The target was a bacterial DUF2283 domain-containing protein. The site on it consisted mostly of beta strands, with adjoining loops, and mixed charged side chains with hydrophobic ones.

Target sequence: MMKVRYNREADIATLELNSKKIDHAQEAQNIIIHFSKDDEPVLLEILNASEFLTGITKATIRSTKEKAVKL

The binder was a 125-residue nanobody, which began as: QVQLQESGGGLVQPGGSLRLSCAASGLTFDSYNFGWFRQAPGKEREFVAMILWVNDETDYADSVKGRFTISRDNGKNTVYLQMDSLKPEDTAVYYCAASASIAGGLKRPSDYDSWGQGTQVTVSS

Structure prediction before any mutation:
Amino acid sequence: MMKVRYNREADIATLELNSKKIDHAQEAQNIIIHFSKDDEPVLLEILNASEFLTGITKATIRSTKEKAVKL
Amino acid sequence: QVQLQESGGGLVQPGGSLRLSCAASGLTFDSYNFGWFRQAPGKEREFVAMILWVNDETDYADSVKGRFTISRDNGKNTVYLQMDSLKPEDTAVYYCAASASIAGGLKRPSDYDSWGQGTQVTVSS
């Protein structure tokens, strides 16, 4: 069962994709994807989540078509 | 604002046991990861054990596997380190640490955001 959490104190959103053991991670800017030993995604962490989600929200409000929005 | 308070340290004979406690406040306890580190005089702070908020997944330094157990009680906002079969080389100040993120793997002191003041464990005849 997929779970979404937000830690307001740290401004981190997490998306728990499954219950497998975390083995390694890949980071891209403010996003960290944690993988099992067999390279299945287990957990997604979004750092500075409020800023990230604000950007997504601006894109959905300001565009009526699928088009990139400058932030 | 996050505060960690260790307790339970003391003097114990080789082969003995101690249970350390780390009371946490100023945080949403079950959204944090915790670790225990230790530092002997003249040495760098070294990883002992950690517990993740996700599924209470744990890991240990090789030197303590099978002897030490980390656990948490979300009802008491407390992390424990049960230390069995203690050896003189376990003598150190033990520190509790907390982090909201798993970034970096949580086995280095720099991976943690908050620290307690430490509790002394001395294993001696």

Numbering runs sequentially along each chain and follows no antibody scheme. All structures and effects on binding described here were computed predictions, not laboratory measurements. Each round made one mutation in the baseline, the best design so far, within one of the binder's three binding loops, CDR1, CDR2 and CDR3.

## Round 1: position 103

A to S at position 103, compared with the starting baseline, was predicted to preserve affinity. In CDR3, the alanine had only grazed the target's E27, I32 and E45. The serine hydroxyl formed a hydrogen bond to E27, but such a bond may do little more than replace one with water. The alanine stayed.

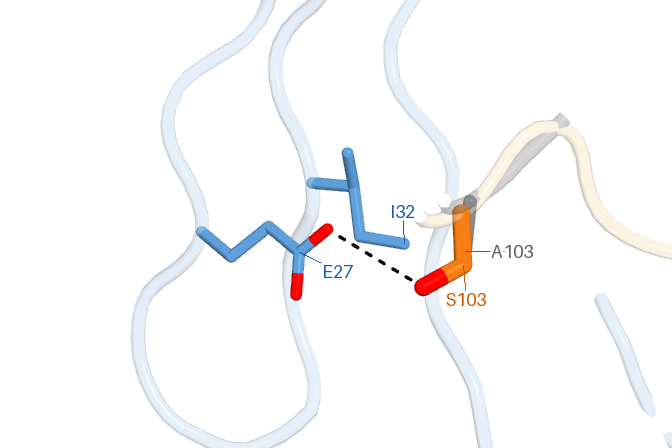
A to S at position 103 beside target E27 and I32, with the old side chain gray, the new one orange and target residues blue. The close-ups each come from a single predicted structure, whose polar contacts are dashed; only those that persist from model to model count as bonds in the text.

## Round 2: position 27

The prediction for L to M at position 27 was affinity-neutral. Both hydrophobic side chains made only glancing contact from CDR1 with the target's E9, so the interface changed little and the baseline stood.

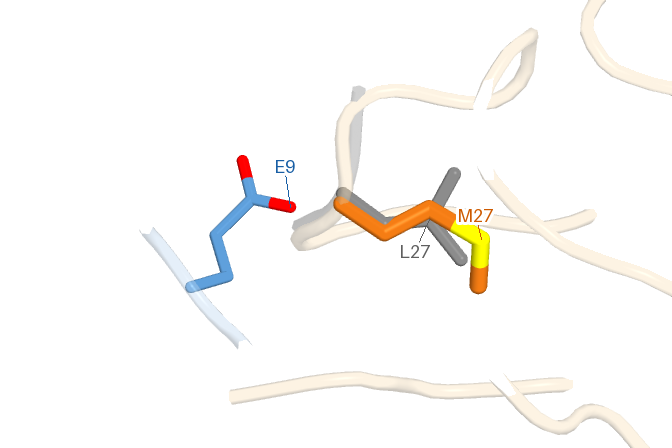
L to M at position 27, with target E9.

## Round 3: position 32

The binder bearing Y to N at position 32 was expected to stick to the target less well than the baseline. The CDR1 tyrosine had made a hydrogen bond to the target's E9. Asparagine is much shorter and might not span that gap, but this variant could not be placed reliably, so its contacts remained unknown. The tyrosine was kept.

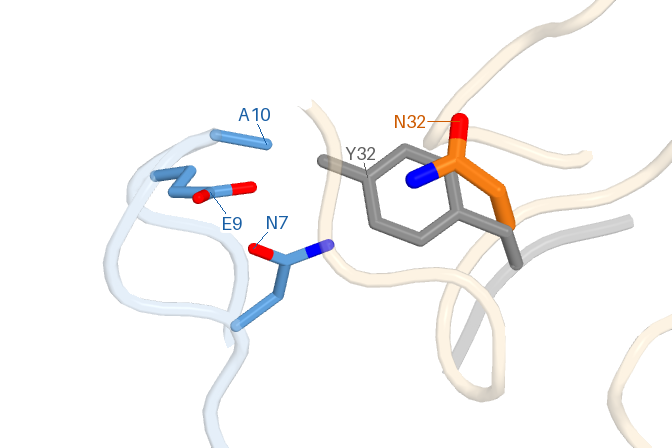
Y to N at position 32, with target N7, E9 and A10.

## Round 4: position 103

Within the binder, A to R at position 103 increased predicted affinity and entered the baseline. Like the alanine, the arginine only brushed the target's E27 and I32. The light contact with target E45 disappeared, as did the hydrogen bond from binder S101 to E45. These contacts did not explain the gain, although a positive charge near acidic E27 may have helped.

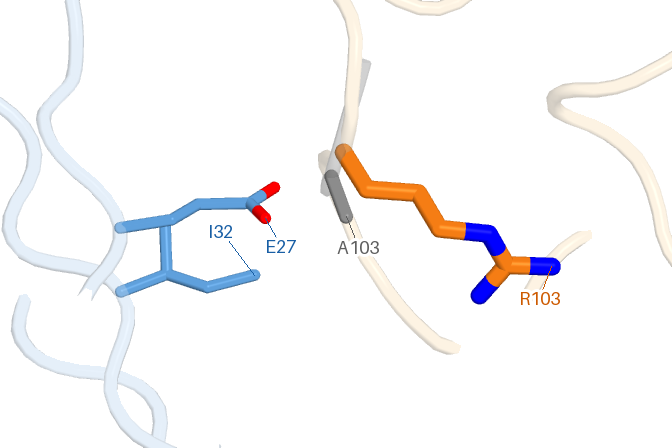
A to R at position 103, with target E27 and I32.

## Round 5: position 30

The modeled complex suggested that D to E at position 30 did not change binding relative to the baseline. The CDR1 aspartate had lightly touched the target's R5, while the longer glutamate found no lasting partner. That side-chain contact probably mattered little, and the aspartate remained.

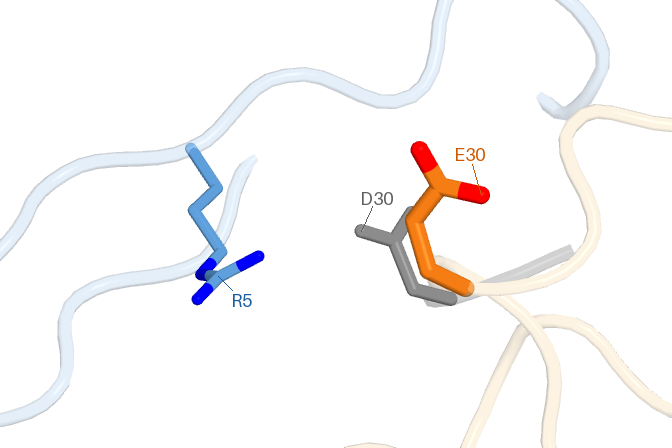
D to E at position 30, with target R5.

## Round 6: position 31

S to D at position 31, compared with the baseline, was predicted to enhance affinity. The CDR1 serine had hydrogen-bonded to the target's R5. Aspartate formed a salt bridge with that arginine and also rested against target N7. A compact acid likely suited this spot because it added charge attraction with little extra bulk. The mutation was carried forward.

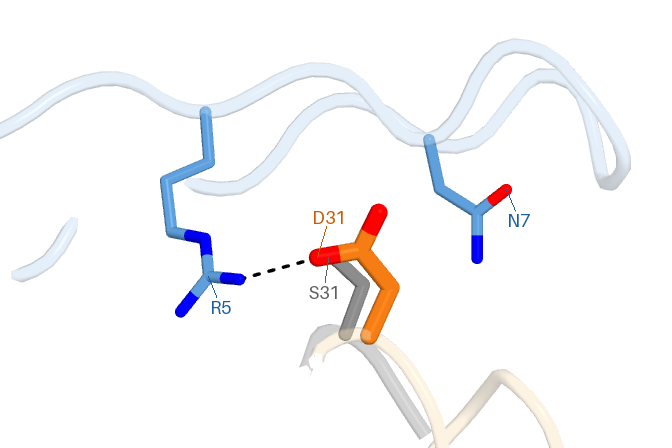
S to D at position 31, with target R5 and N7.

## Round 7: position 54

The prediction for V to E at position 54 was strongly affinity-reducing. In CDR2, the valine had sat lightly against the target's E16 and I22. The glutamate pressed against E16, bringing two negative charges together. Their repulsion probably outweighed any benefit of closer packing, and the mutation was dropped.

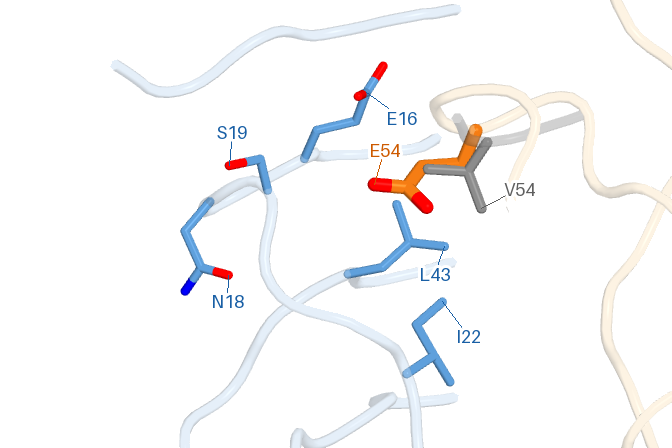
V to E at position 54, with target E16, N18, S19, I22 and L43.

## Round 8: position 55

The binder bearing N to G at position 55 was expected to stick about as well as the baseline. Removing this CDR2 side chain ended a faint contact with the target's S19, while binder V54 settled against target E16. The two small changes may have offset each other. The asparagine was retained.

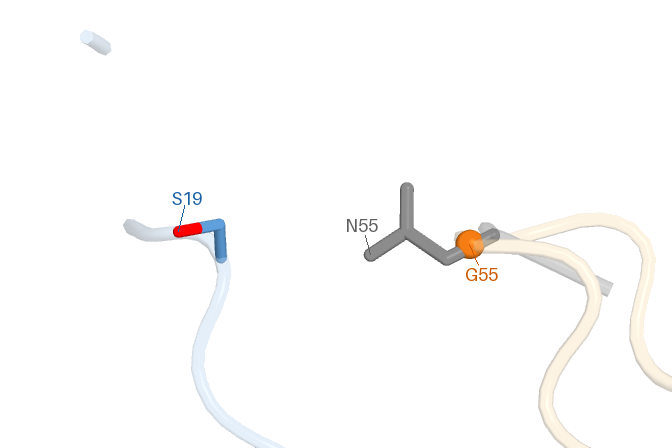
N to G at position 55, with target S19.

## Round 9: position 57

In CDR2, E to Q at position 57 increased the binder's computed affinity and was adopted. The glutamate had lain against the target's K21 and hydrogen-bonded to the backbone of I22. Glutamine kept both interactions and added packing against I22. A neutral amide is easier to shield from water than a carboxylate, which may have favored it beside isoleucine, even with a lysine nearby.

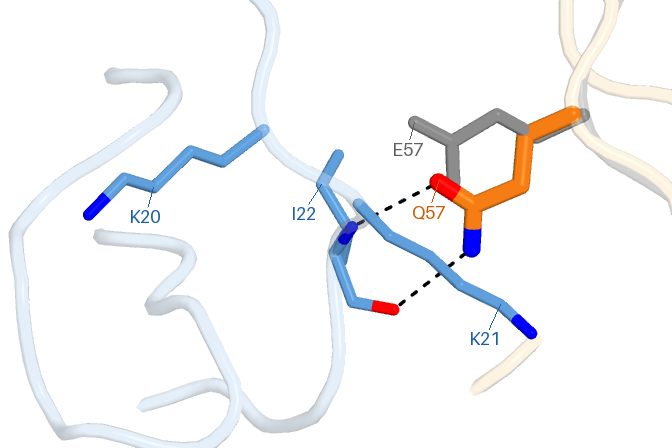
E to Q at position 57, with target K20, K21 and I22.

## Round 10: position 110

The modeled complex suggested that S to E at position 110 left binding unchanged. Neither residue at this CDR3 position held a lasting contact with the target, so the added charge presumably had little to act on. The baseline stood.

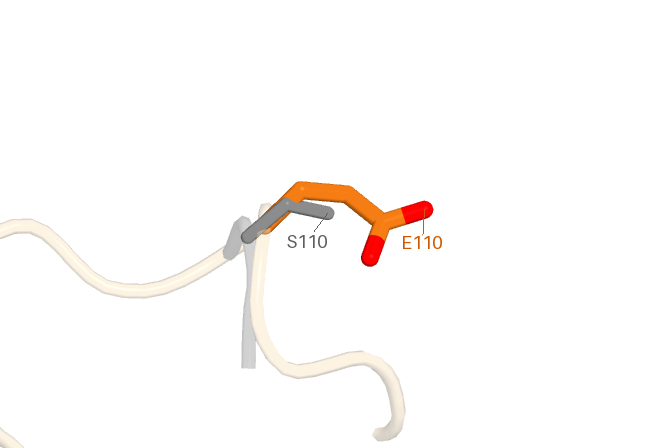
S to E at position 110, with no target residue near enough to draw.

## Round 11: position 28

T to E at position 28, compared with the baseline, was predicted to reduce affinity. The CDR1 threonine had hydrogen-bonded to the target's E9 through both backbone and side chain. Glutamate kept the backbone bond and leaned on E9, but replaced a hydroxyl donor with a like charge. The lost bond and the repulsion probably both contributed, and the threonine stayed.

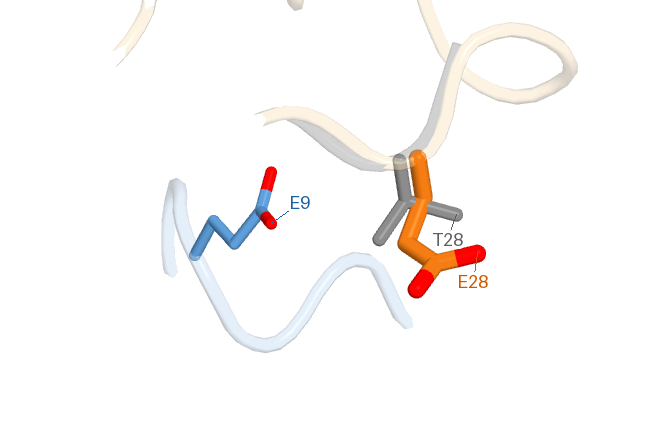
T to E at position 28, with target E9.

## Round 12: position 32

Y to L at position 32 was computed to be affinity-reducing. Leucine had no polar group to replace the tyrosine's hydrogen bond to target E9, and it made no persistent contact. Binder L27 moved against E9, but binder T28 lost its backbone bond to that residue and binder D31 lost its packing on target N7. The tyrosine, which was kept, may therefore also have helped position CDR1.

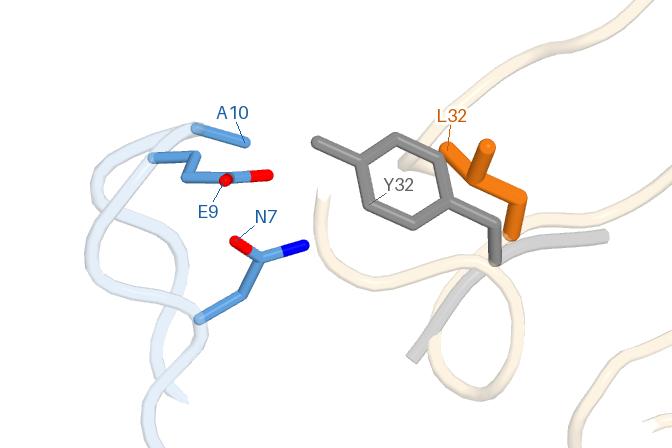
Y to L at position 32, with target N7, E9 and A10.

## Round 13: position 32

The binder bearing Y to E at position 32 was expected to hold the target less well than the baseline. The glutamate merely skimmed target N7, and its carboxylate could not donate the hydrogen bond that tyrosine had given to target E9. Since uncharged replacements had also fared worse, the missing tyrosine was a likelier common cause than charge. The baseline was unchanged.

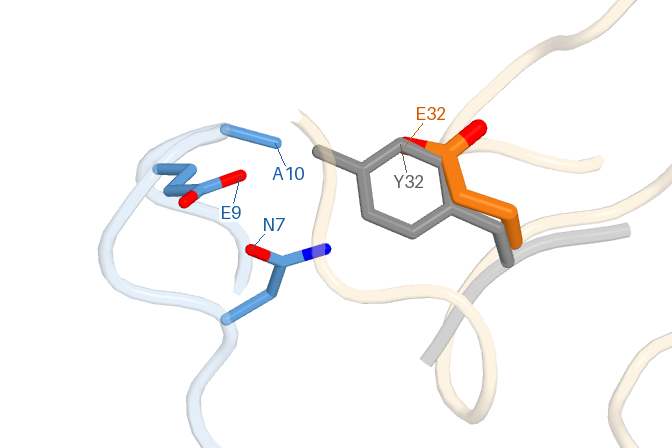
Y to E at position 32, with target N7, E9 and A10.

## Round 14: position 102

Within CDR3, I to R at position 102 sharply decreased predicted affinity. The isoleucine had nestled against the target's H34 and E45, with a backbone hydrogen bond to E45. Arginine kept that bond and the H34 contact but packed against target I22 in place of E45, forming no salt bridge. Binder S101 regained its bond to E45, to no avail. The spot seemed to suit a compact hydrophobic group better than a long charged one, and the isoleucine remained.

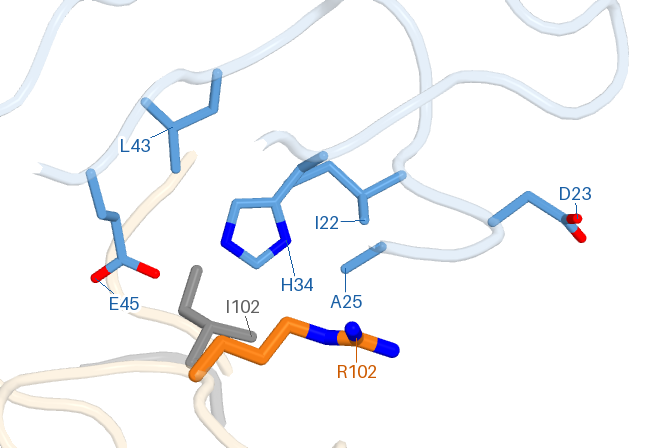
I to R at position 102, with target residues including I22, H34 and E45.

## Round 15: position 27

The modeled complex suggested that L to I at position 27 neither tightened nor loosened binding. Isoleucine grazed the target's E9 just as leucine and methionine had, so the exact hydrophobic shape appeared unimportant here. The leucine stayed.

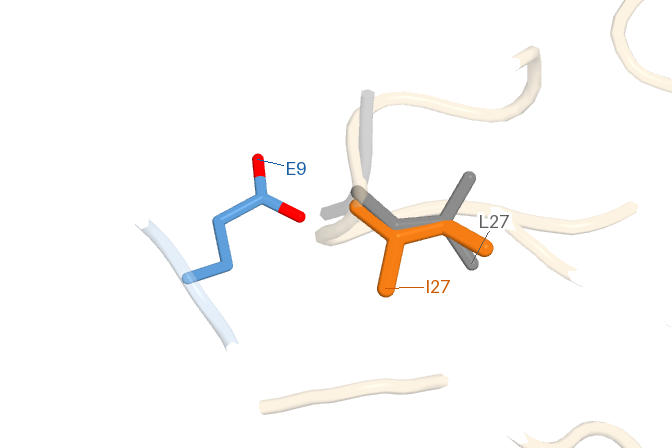
L to I at position 27, with target E9.

## Round 16: position 32

Y to Q at position 32, compared with the baseline, was predicted to lower affinity. The hydrogen bond to target E9 gave way to a slight touch on target N7, and binder D31 no longer packed against N7. A new backbone bond from binder G104 to target E27 did not compensate. Glutamine can donate hydrogen bonds, so the reach and rigidity of tyrosine probably mattered too. The mutation was discarded.

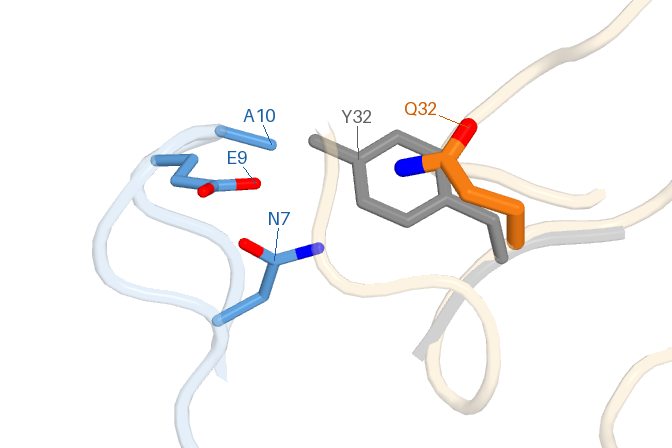
Y to Q at position 32, with target N7, E9 and A10.

## Round 17: position 100

The prediction for A to L at position 100 was strongly affinity-reducing. The CDR3 alanine had lain just within reach of the target's N7, A10, I12 and E45. Leucine packed against N7 and A10, but binder T28 lost its hydrogen bonds to target E9, and binder D31 traded packing on N7 for a hydrogen bond. The extra bulk seemed to dislodge CDR1, and the alanine was kept.

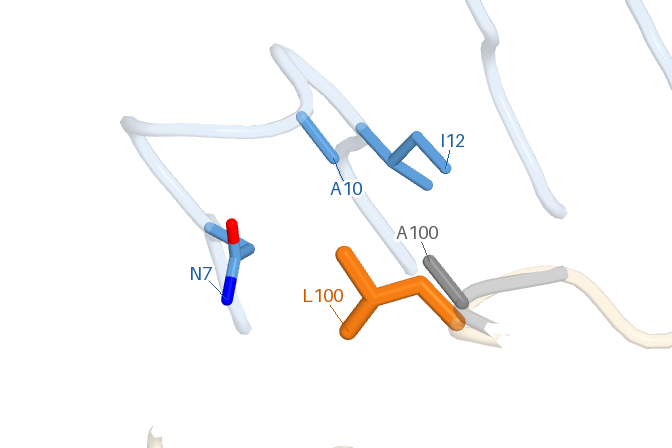
A to L at position 100, with target N7, A10 and I12.

## Round 18: position 113

The binder bearing D to A at position 113 was expected to stick better than the baseline, which it replaced. Neither residue at this CDR3 position held on to the target. However, binder S101 recovered its hydrogen bond to target E45, and binder R103 now packed against target E27 and formed a salt bridge with it. Removing the acid may have reshaped the loop or freed the arginine.

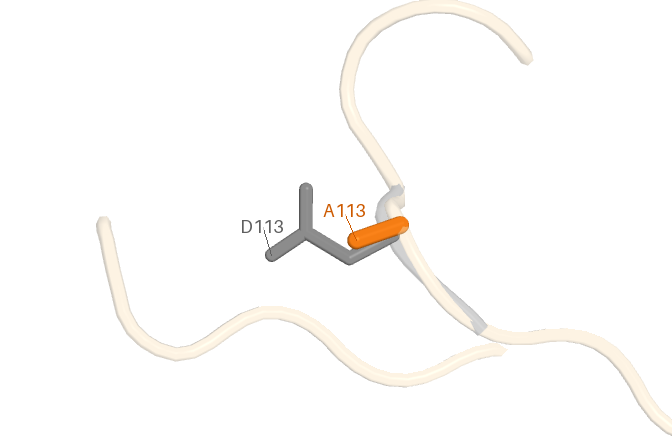
D to A at position 113, with no target residue near enough to draw.

## The final design

The best design combined S to D at position 31, E to Q at position 57, A to R at position 103 and D to A at position 113. It was predicted to bind far better than the starting nanobody, and its interface was modeled with confidence.

Final sequence: QVQLQESGGGLVQPGGSLRLSCAASGLTFDDYNFGWFRQAPGKEREFVAMILWVNDQTDYADSVKGRFTISRDNGKNTVYLQMDSLKPEDTAVYYCAASASIRGGLKRPSDYASWGQGTQVTVSS

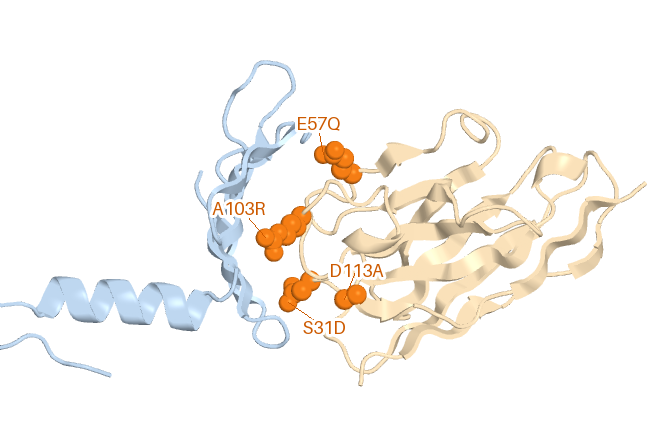
The final complex, with the target pale blue, the binder pale orange and side chains that differ from the start as orange spheres.

In CDR1, the predictions favored hydroxyl donors, T28 and Y32, facing target E9, and a short acid, D31, facing target R5. In CDR2, they favored neutral Q57 against target K21 and I22. Binder W53, never varied, lay across target R5, T14 and E16, while N55 bonded to the backbone of target S19 but had seemed dispensable. In CDR3, they favored a small residue at 100, hydrophobic I102 against target H34 and E45, and positive R103 against target E27, I32 and L47. Binder S101 added a bond to E45, and alanine at 113 apparently helped indirectly.

Similar residues at binder positions 27 and 30, or an acid at 110, made little difference. The predictions argued against placing acids beside target E9 or E16, replacing binder Y32, adding bulk at 100 or putting a long charged side chain at 102.